Side-chain edits in a nanobody designed against an Immunity protein 63 domain

The target, a bacterial Immunity protein 63 domain-containing protein: MKTLREIQSEIEKLASVIGASRNDLPTYGRTRDFAYPHIEVDTTHYHYVVVERGQEISRQTTRDFEELLFWVFADATHNLAFAFELAHRVEDQDCRRIAFPKQIELLNLINPKMAARRGEEIAEILRNAPYNDEPVKALNRRRLNRAT

The starting binder, a nanobody of 125 residues: DVQLVESGGGLVQPGGSLRLSCAASGFVVLSYLMGWFRQAPGKEREFIGAIKPGSGTTYYAVSEKGRFTISRDNSKNTLYLQMNSLRPEDTAVYYCAANKGGSNILGNEDVYDYWGQGTLVTVSS

Here is the predicted structure of the unmutated complex.
């Protein structure tokens, strides 16, 4: 198993490639509480752990360092992708139309295998909840009506 | 300008259910990280749960009991908190909050840029 220091070094290197900040990344070895993720490592496994009010609410466990990195960077690129969408918003459309491709682009910069895996997850999301612009169009019509 | 307006609070008996609404204006609820918090009398504000933009992935502070569920209705631009099996300890002012940029610090109130004025829930017989 990699040490927490080695894990931190690898994550920070990849984070710099995509411009992720400290608040997009987990802490190492200790919780910040507040439902914030942190990494634990023991002799056999890596753990991605979420704690709130001193109670563990989630734990994902793996022997595979690349799996751990995927969990970290799926979260980080999601945050960056939706921030990007907000700054490049196209009126009257589902935000996922911009954000999902952006997340894939960011993951490709780090590791094309991560991008491919997230792409499959996104395809499943869209099979169950296809892009839908009507909620956004309806909101904008209401704003225009209130302004007149 | 951005506004969040909670509604649906009131008096409910123990074991009952209540659905809170948070109507958003000035932004699309789908595009922001949205959270629910509550503050009981004499206590600090506490995190209940959050829903991430886009995918709608949810996180809950009290999820082991399965009593609370966060959802969105994008056609009404509204966030919901469904509360079941209510207890007197759930008595609090409930707040919705929004973070425009997304964050991994879901339970820290300081990361949320916008807040509603709150709706009171009283659980009493």
């Amino acid at each position: 198993m990699k040490t927490l220091r080695e894990i931190q070094s690898e994550i920070e290197k990849l984070a710099s490639v995509i411009g992720a900040s400290r608040n997009d990344l987990p802490t190492y070895g200790r919780t910040r509480d507040f439902a914030y993720p942190h990494i634990e490592v023991d002799t056999t496994h890596y753990h991605y752990v979420v704690v709130e009010r001193g109670q563990e609410i989630s734990r994902q466990t793996t022997r595979d360092f690349e799996e751990l990195l995927f969990w970290v960077f799926a979260d980080a690129t999601h945050n960056l992708a939706f921030a990007f969408e907000l700054a490049h918003r196209v009126e009257d459309q589902d935000c996922r139309r911009i954000a999902f491709p952006k997340q894939i682009e960011l993951l490709n910069l780090i590791n094309p295998k991560m991008a491919a895996r997230r792409g499959e997850e996104i395809a499943e999301i869209l099979r169950n909840a296809p892009y839908n612009d009507e909620p956004v169009k309806a909101l904008n019509r209401r704003r225009l009506n209130r302004a007149t | 300008d951005v506004q969040l307006v909670e509604s649906g609070g009131g008096l409910v008996q123990p074991g009952g259910s209540l659905r809170l609404s948070c109507a958003a204006s000035g932004f699309v609820v789908l595009s922001y990280l949205m959270g629910w918090f509550r503050q009981a009398p004499g206590k600090e504000r506490e995190f209940i749960g959050a829903i991430k933009p886009g995918s709608g992935t949810t996180y809950y502070a009290v999820s082991e009991k399965g009593r609370f569920t966060i959802s969105r209705d994008n056609s009404k631009n509204t966030l919901y908190l469904q509360m079941n099996s209510l207890r007197p300890e759930d008595t609090a002012v409930y707040y919705c909050a929004a973070n425009k940029g997304g964050s991994n610090i879901l339970g820290n109130e300081d990361v949320y840029d916008y807040w509603g004025q709150g709706t009171l829930v009283t659980v009493s017989s």

The target site combines a helical surface (Asp75, His78, Asn79, Phe82, Leu86), a loop (Arg32 to Pro37), a strand edge near Glu52 and a patch around Cys95. The binder's CDR1 loop rests on the Cys95 patch, CDR2 meets the helical surface, and CDR3 spans that surface and the target loop. Binder framework residue Glu46 forms a salt bridge with target Arg53.

All structures and changes in binding here are computed predictions, not measurements. Numbering runs sequentially along each chain and follows no antibody scheme. Each step edits the best binder so far, called the reference, and is compared with it.

1. If p.Lys100Arg is made, does predicted binding suffer? Yes, it does. Binder Lys100 in CDR3 lies against target Leu86. Arginine keeps the positive charge on a broader, flatter tip, but the variant cannot be placed reliably on the target, so no contact explains the loss. The starting design remains the reference.

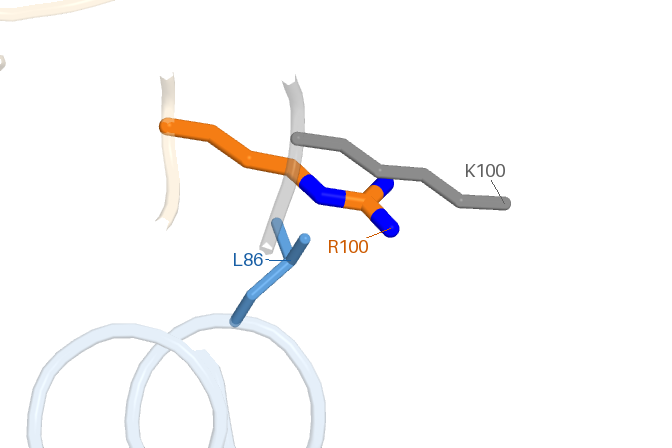
The p.Lys100Arg edit, with the old side chain in gray, the new one in orange and target Leu86 in blue. Throughout, dashed lines are the polar contacts of just the one model drawn; the text counts only contacts that most of the models share.

2. Is p.Tyr32His together with p.Pro53Val likely to strengthen binding? No, the pair is predicted to weaken it. Binder Tyr32 in CDR1 has no consistent partner, while Pro53 in CDR2 sits against target His78 and Phe82 and hydrogen bonds to His78 through its backbone. Removing proline's ring may loosen that arrangement, but the variant's position is uncertain and neither edit can be blamed alone. Both are dropped.

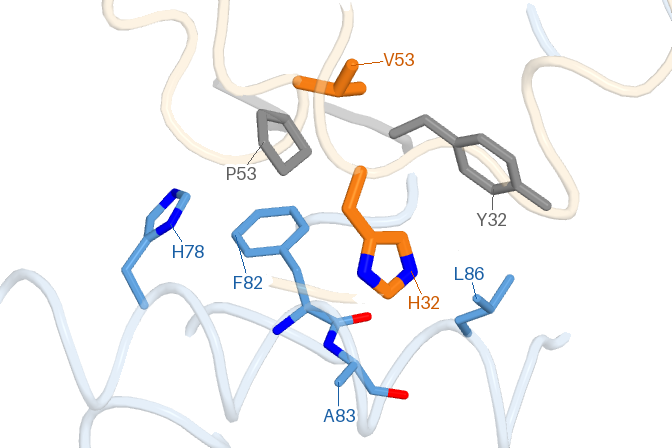
The p.Pro53Val and p.Tyr32His edits, overlaid on the reference pose, with target His78, Phe82, Ala83 and Leu86.

3. Is predicted binding lower or higher after p.Ser31Leu? Lower. Binder Ser31 in CDR1 touches target Cys95. Leucine replaces a small hydroxyl with hydrocarbon bulk, which may fit poorly here, although the variant yields no dependable structure to confirm this. Serine stays.

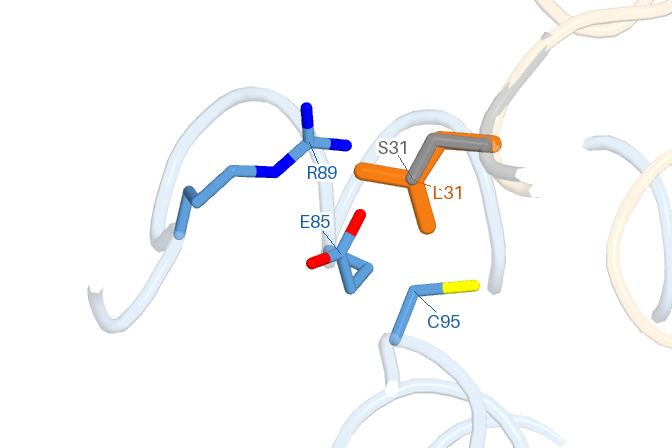
The p.Ser31Leu edit, overlaid on the reference pose, with target Glu85, Arg89 and Cys95.

4. Does p.Ser55Asp cost anything in binding? No, it brings a large predicted gain. Binder Ser55 in CDR2 only grazes target His78 and Ile125, whereas aspartate forms a salt bridge with target Arg118 and rests against Ile125. Binder Ile105 also picks up contact with target Phe34. Placing a carboxylate opposite a positive charge plausibly helps in this background. The variant becomes the reference.

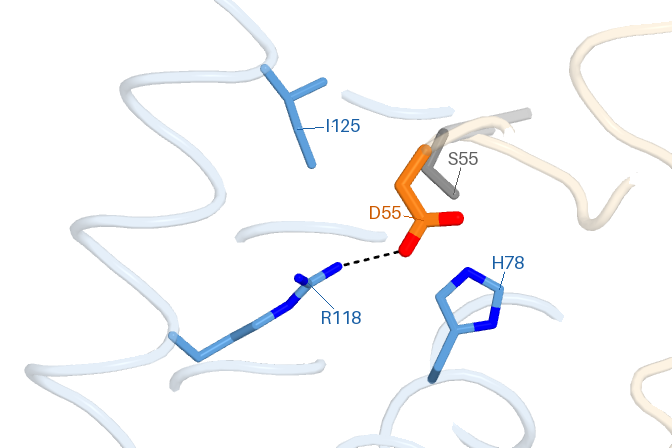
The p.Ser55Asp edit with target His78, Arg118 and Ile125.

5. What effect do p.Ser31Lys and p.Leu106Tyr have on affinity? Predicted affinity falls sharply. In the reference, binder Ser31 touches target Cys95, and binder Leu106 in CDR3 shares a backbone hydrogen bond with target Phe34. Both replacements are larger, and lysine adds a charge. With no trustworthy placement of the variant, the cause is unresolved, and neither edit is kept.

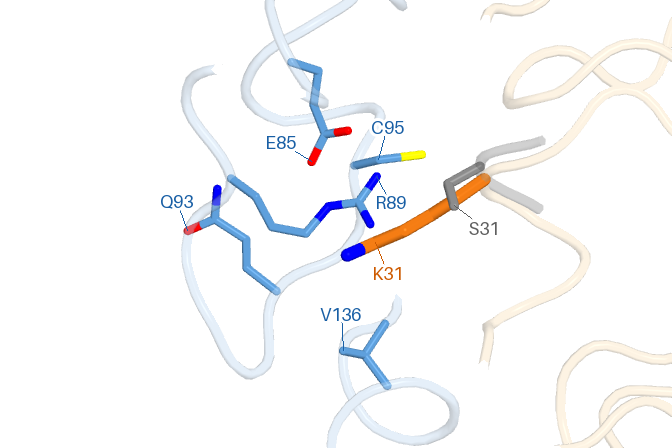
The p.Ser31Lys edit with target Glu85, Arg89, Gln93, Cys95 and Val136.

6. If p.Lys100Arg is made now that the binder carries Asp55, does binding suffer? No, it is predicted to hold about steady. Lysine lies against target Leu86, while arginine only brushes it. Taken with step 1, this suggests that arginine offers no advantage and that its cost depends on the rest of the binder. Lysine is retained.

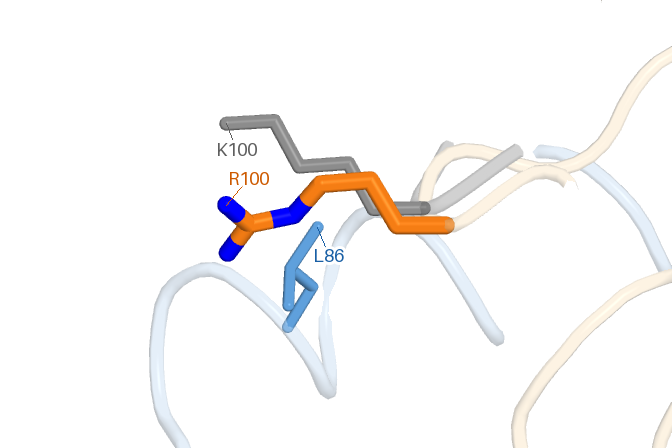
The p.Lys100Arg edit with target Leu86.

7. Is p.Ser31Val likely to strengthen binding? No, it is predicted to weaken it greatly. Valine still touches target Cys95, but binder Lys52 loses contact with target His78. Valine is branched and has no hydroxyl, so this result, alongside the leucine and lysine variants, suggests a need for a small polar side chain. The reference is unchanged.

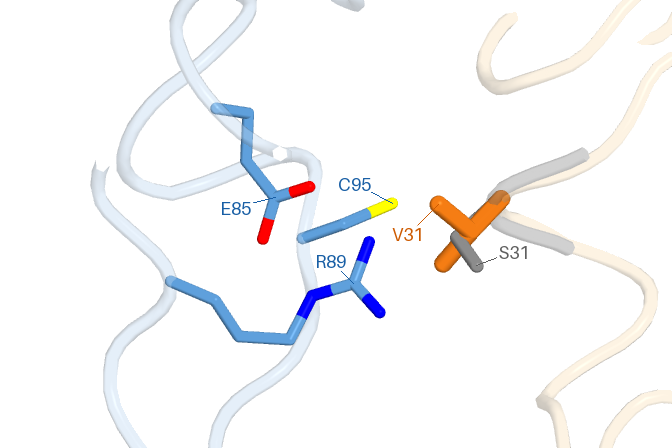
The p.Ser31Val edit with target Glu85, Arg89 and Cys95.

8. Is predicted binding lower or higher after p.Gly101Pro and p.Gly107Ala? Much higher. In CDR3, Gly101 merely skims target Leu86, whereas proline lies against target Phe82. Binder Ala107 keeps glycine's backbone hydrogen bond with target Phe34 and adds packing against Phe34 and Glu52. Elsewhere, binder Tyr32 reaches target Leu86, and binder Asn104 gains a backbone hydrogen bond with target Asn23 and contact with Pro37, although binder Ile105 leaves target Phe34. Replacing flexible glycines may steady the loop while adding nonpolar surface. The credit cannot be divided here, and both edits enter the reference.

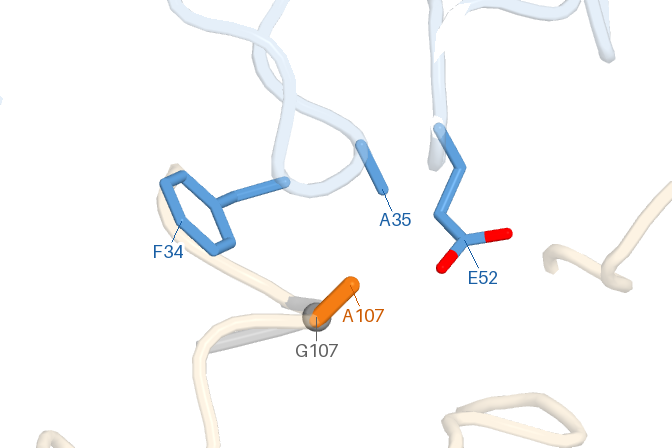
The p.Gly107Ala edit with target Phe34, Ala35 and Glu52.

9. Does p.Asn99Lys cost anything in binding? No, predicted binding improves. Neither residue at this CDR3 position touches the target consistently, so direct contact does not explain the gain. The loop may settle differently: binder Ser103 and Asn104 gain packing against target Asn23 and Asp24, respectively, while binder Tyr32 and Ile105 lose it against target Leu86 and Arg32. Lys99 is carried forward.

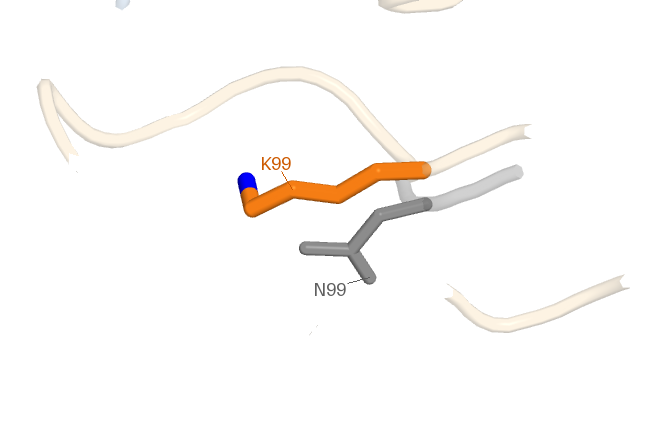
The p.Asn99Lys edit, with no target residue near enough to be drawn.

10. How do p.Ile105Asn and p.Ala107Gly affect affinity? There is no discernible predicted effect. Asparagine touches target Tyr36 as isoleucine does. Glycine keeps the backbone hydrogen bond with target Phe34 but gives up packing there, and binder Leu106 loses contact with target Ala35. Unless the edits offset each other, neither original side chain seems essential. The reference keeps Ile105 and Ala107.

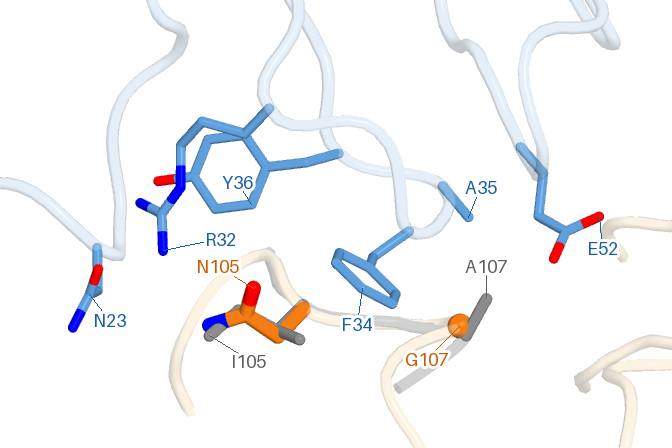
The p.Ile105Asn and p.Ala107Gly edits with target Asn23, Arg32, Phe34, Ala35, Tyr36 and Glu52.

11. If p.Asp55Ser and p.Ile105Gly are made, does binding suffer? No, it is predicted to stay about level. Serine gives up the salt bridge with target Arg118, and glycine only grazes target Phe34, Ala35 and Tyr36. Binder Lys52 and Ser103 also lose packing against target His78 and Asn23, while binder Asn104 gains a hydrogen bond to the backbone of Asn23. Given step 4, these contacts do not readily explain the tie. Glycine may allow a compensating shift, or Asp55 may matter less with the altered CDR3. Neither edit is adopted.

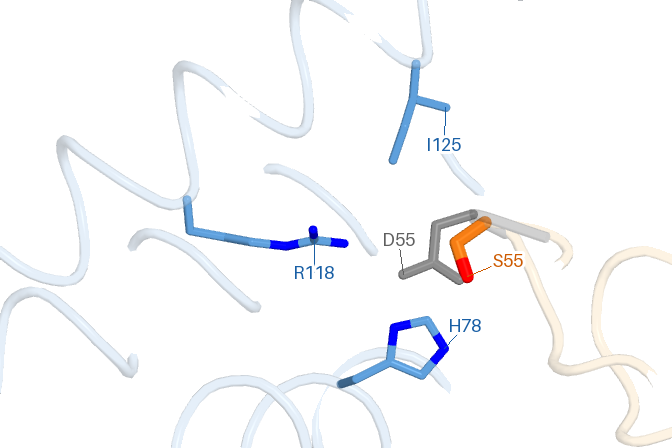
The p.Asp55Ser edit with target His78, Arg118 and Ile125.

12. Is p.Asn108Ser likely to strengthen binding? No, it is predicted to be roughly neutral. Both residues at this CDR3 position lie against target Phe34, so the contact apparently does not require asparagine's amide. The reference stands.

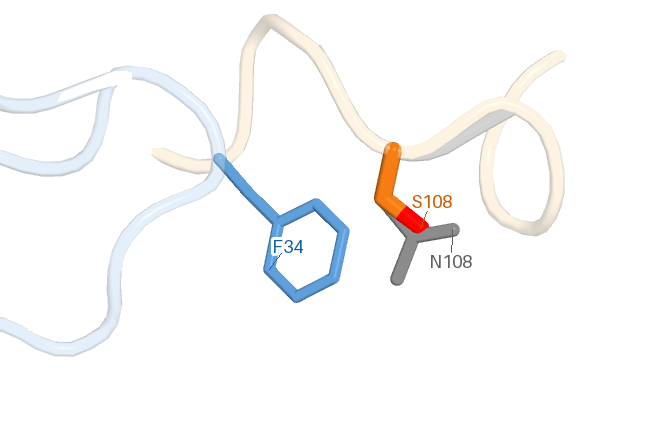
The p.Asn108Ser edit with target Phe34.

13. Is predicted binding lower or higher after p.Leu30Trp? Lower. Binder Leu30 in CDR1 nestles against target Cys95 and Arg96, while tryptophan instead meets target Pro135 and Val136. The large ring probably cannot occupy leucine's place, and its new contacts seem a poor exchange. Leucine stays.

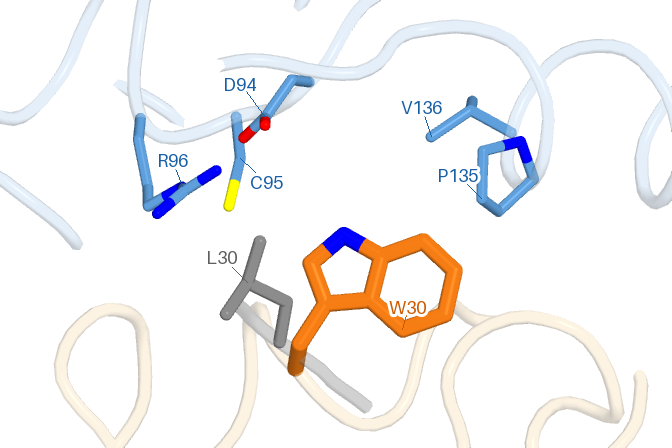
The p.Leu30Trp edit with target Asp94, Cys95, Arg96, Pro135 and Val136.

14. Do p.Asp55Ser and p.Asn104Arg cost anything in binding? Yes, the predicted loss is large. Serine again forfeits the salt bridge with target Arg118. In CDR3, arginine retains contacts with target Asn23, Tyr36 and Pro37, and gains a salt bridge with target Asp75 and a hydrogen bond to the backbone of Ala35. However, it loses asparagine's hydrogen bonds to target Asn79 and the backbone of Asp24, and binder Ser103 leaves target Asn23. Since step 11 tolerates p.Asp55Ser, suspicion falls on arginine disrupting a fitted polar network, though that edit is not isolated. Both are discarded.

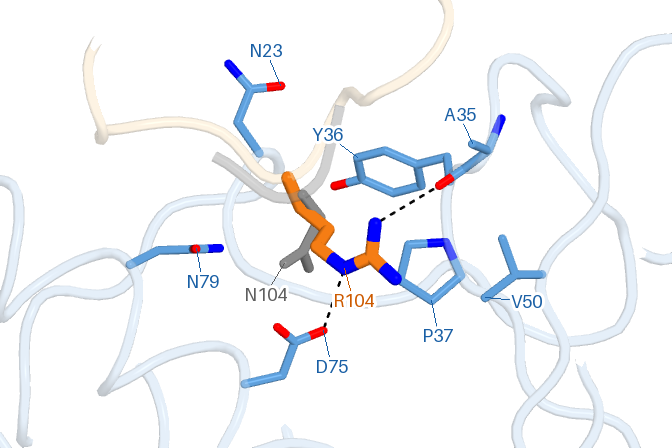
The p.Asn104Arg edit with target Asn23, Ala35, Tyr36, Pro37, Val50, Asp75 and Asn79.

15. What does p.Pro101Met do to affinity? Predicted affinity decreases. Proline rests against target Phe82, whereas methionine meets target Ala83, and binder Asn104 loses packing against target Asp24. Flexible methionine presumably supplies neither proline's backbone restraint nor its fit to the aromatic ring, which also agrees with step 8. Proline is kept.

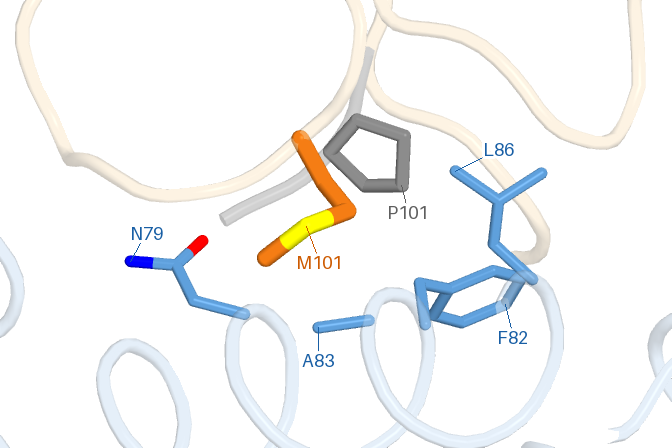
The p.Pro101Met edit with target Asn79, Phe82, Ala83 and Leu86.

The best design is the reference from step 9, which carries p.Ser55Asp, p.Asn99Lys, p.Gly101Pro and p.Gly107Ala. Its interface is modelled with confidence, and it is predicted to bind far better than the start.

Its sequence is: DVQLVESGGGLVQPGGSLRLSCAASGFVVLSYLMGWFRQAPGKEREFIGAIKPGDGTTYYAVSEKGRFTISRDNSKNTLYLQMNSLRPEDTAVYYCAAKKPGSNILANEDVYDYWGQGTLVTVSS

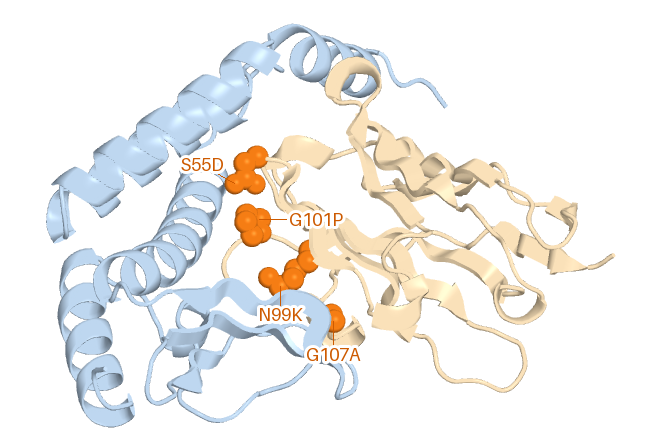
The whole final complex, with the target in pale blue, the binder in pale orange and the side chains that differ from the start as orange spheres.

Against this target, the predictions favor a CDR3 with rigid Pro101 against target Phe82, the compact amide of Asn104 bonded to target Asp24 and Asn79, and a small residue at 107 whose backbone pairs with target Phe34. Lysine is preferred to asparagine at binder position 99, apparently for indirect reasons, while positions 105 and 108 seem to accept smaller or polar residues.

In CDR2, they favor an acidic residue at 55 facing target Arg118, although its benefit may depend on context. The best design also retains binder Pro53 against target His78 and Phe82, and salt bridges from binder Lys52 and framework Glu46 to target Asp75 and Arg53, neither tested by an edit. In CDR1, they favor medium-sized, nonpolar Leu30 and small, polar Ser31 beside target Cys95, with the serine hydrogen bonding to target Arg89 in the final model.

The predictions argue against larger side chains at binder position 31, tryptophan at 30 and methionine at 101, and give no reason to use arginine at 100. Arginine at 104, valine at 53, histidine at 32 and tyrosine at 106 also warrant caution, though each is tested only alongside another edit.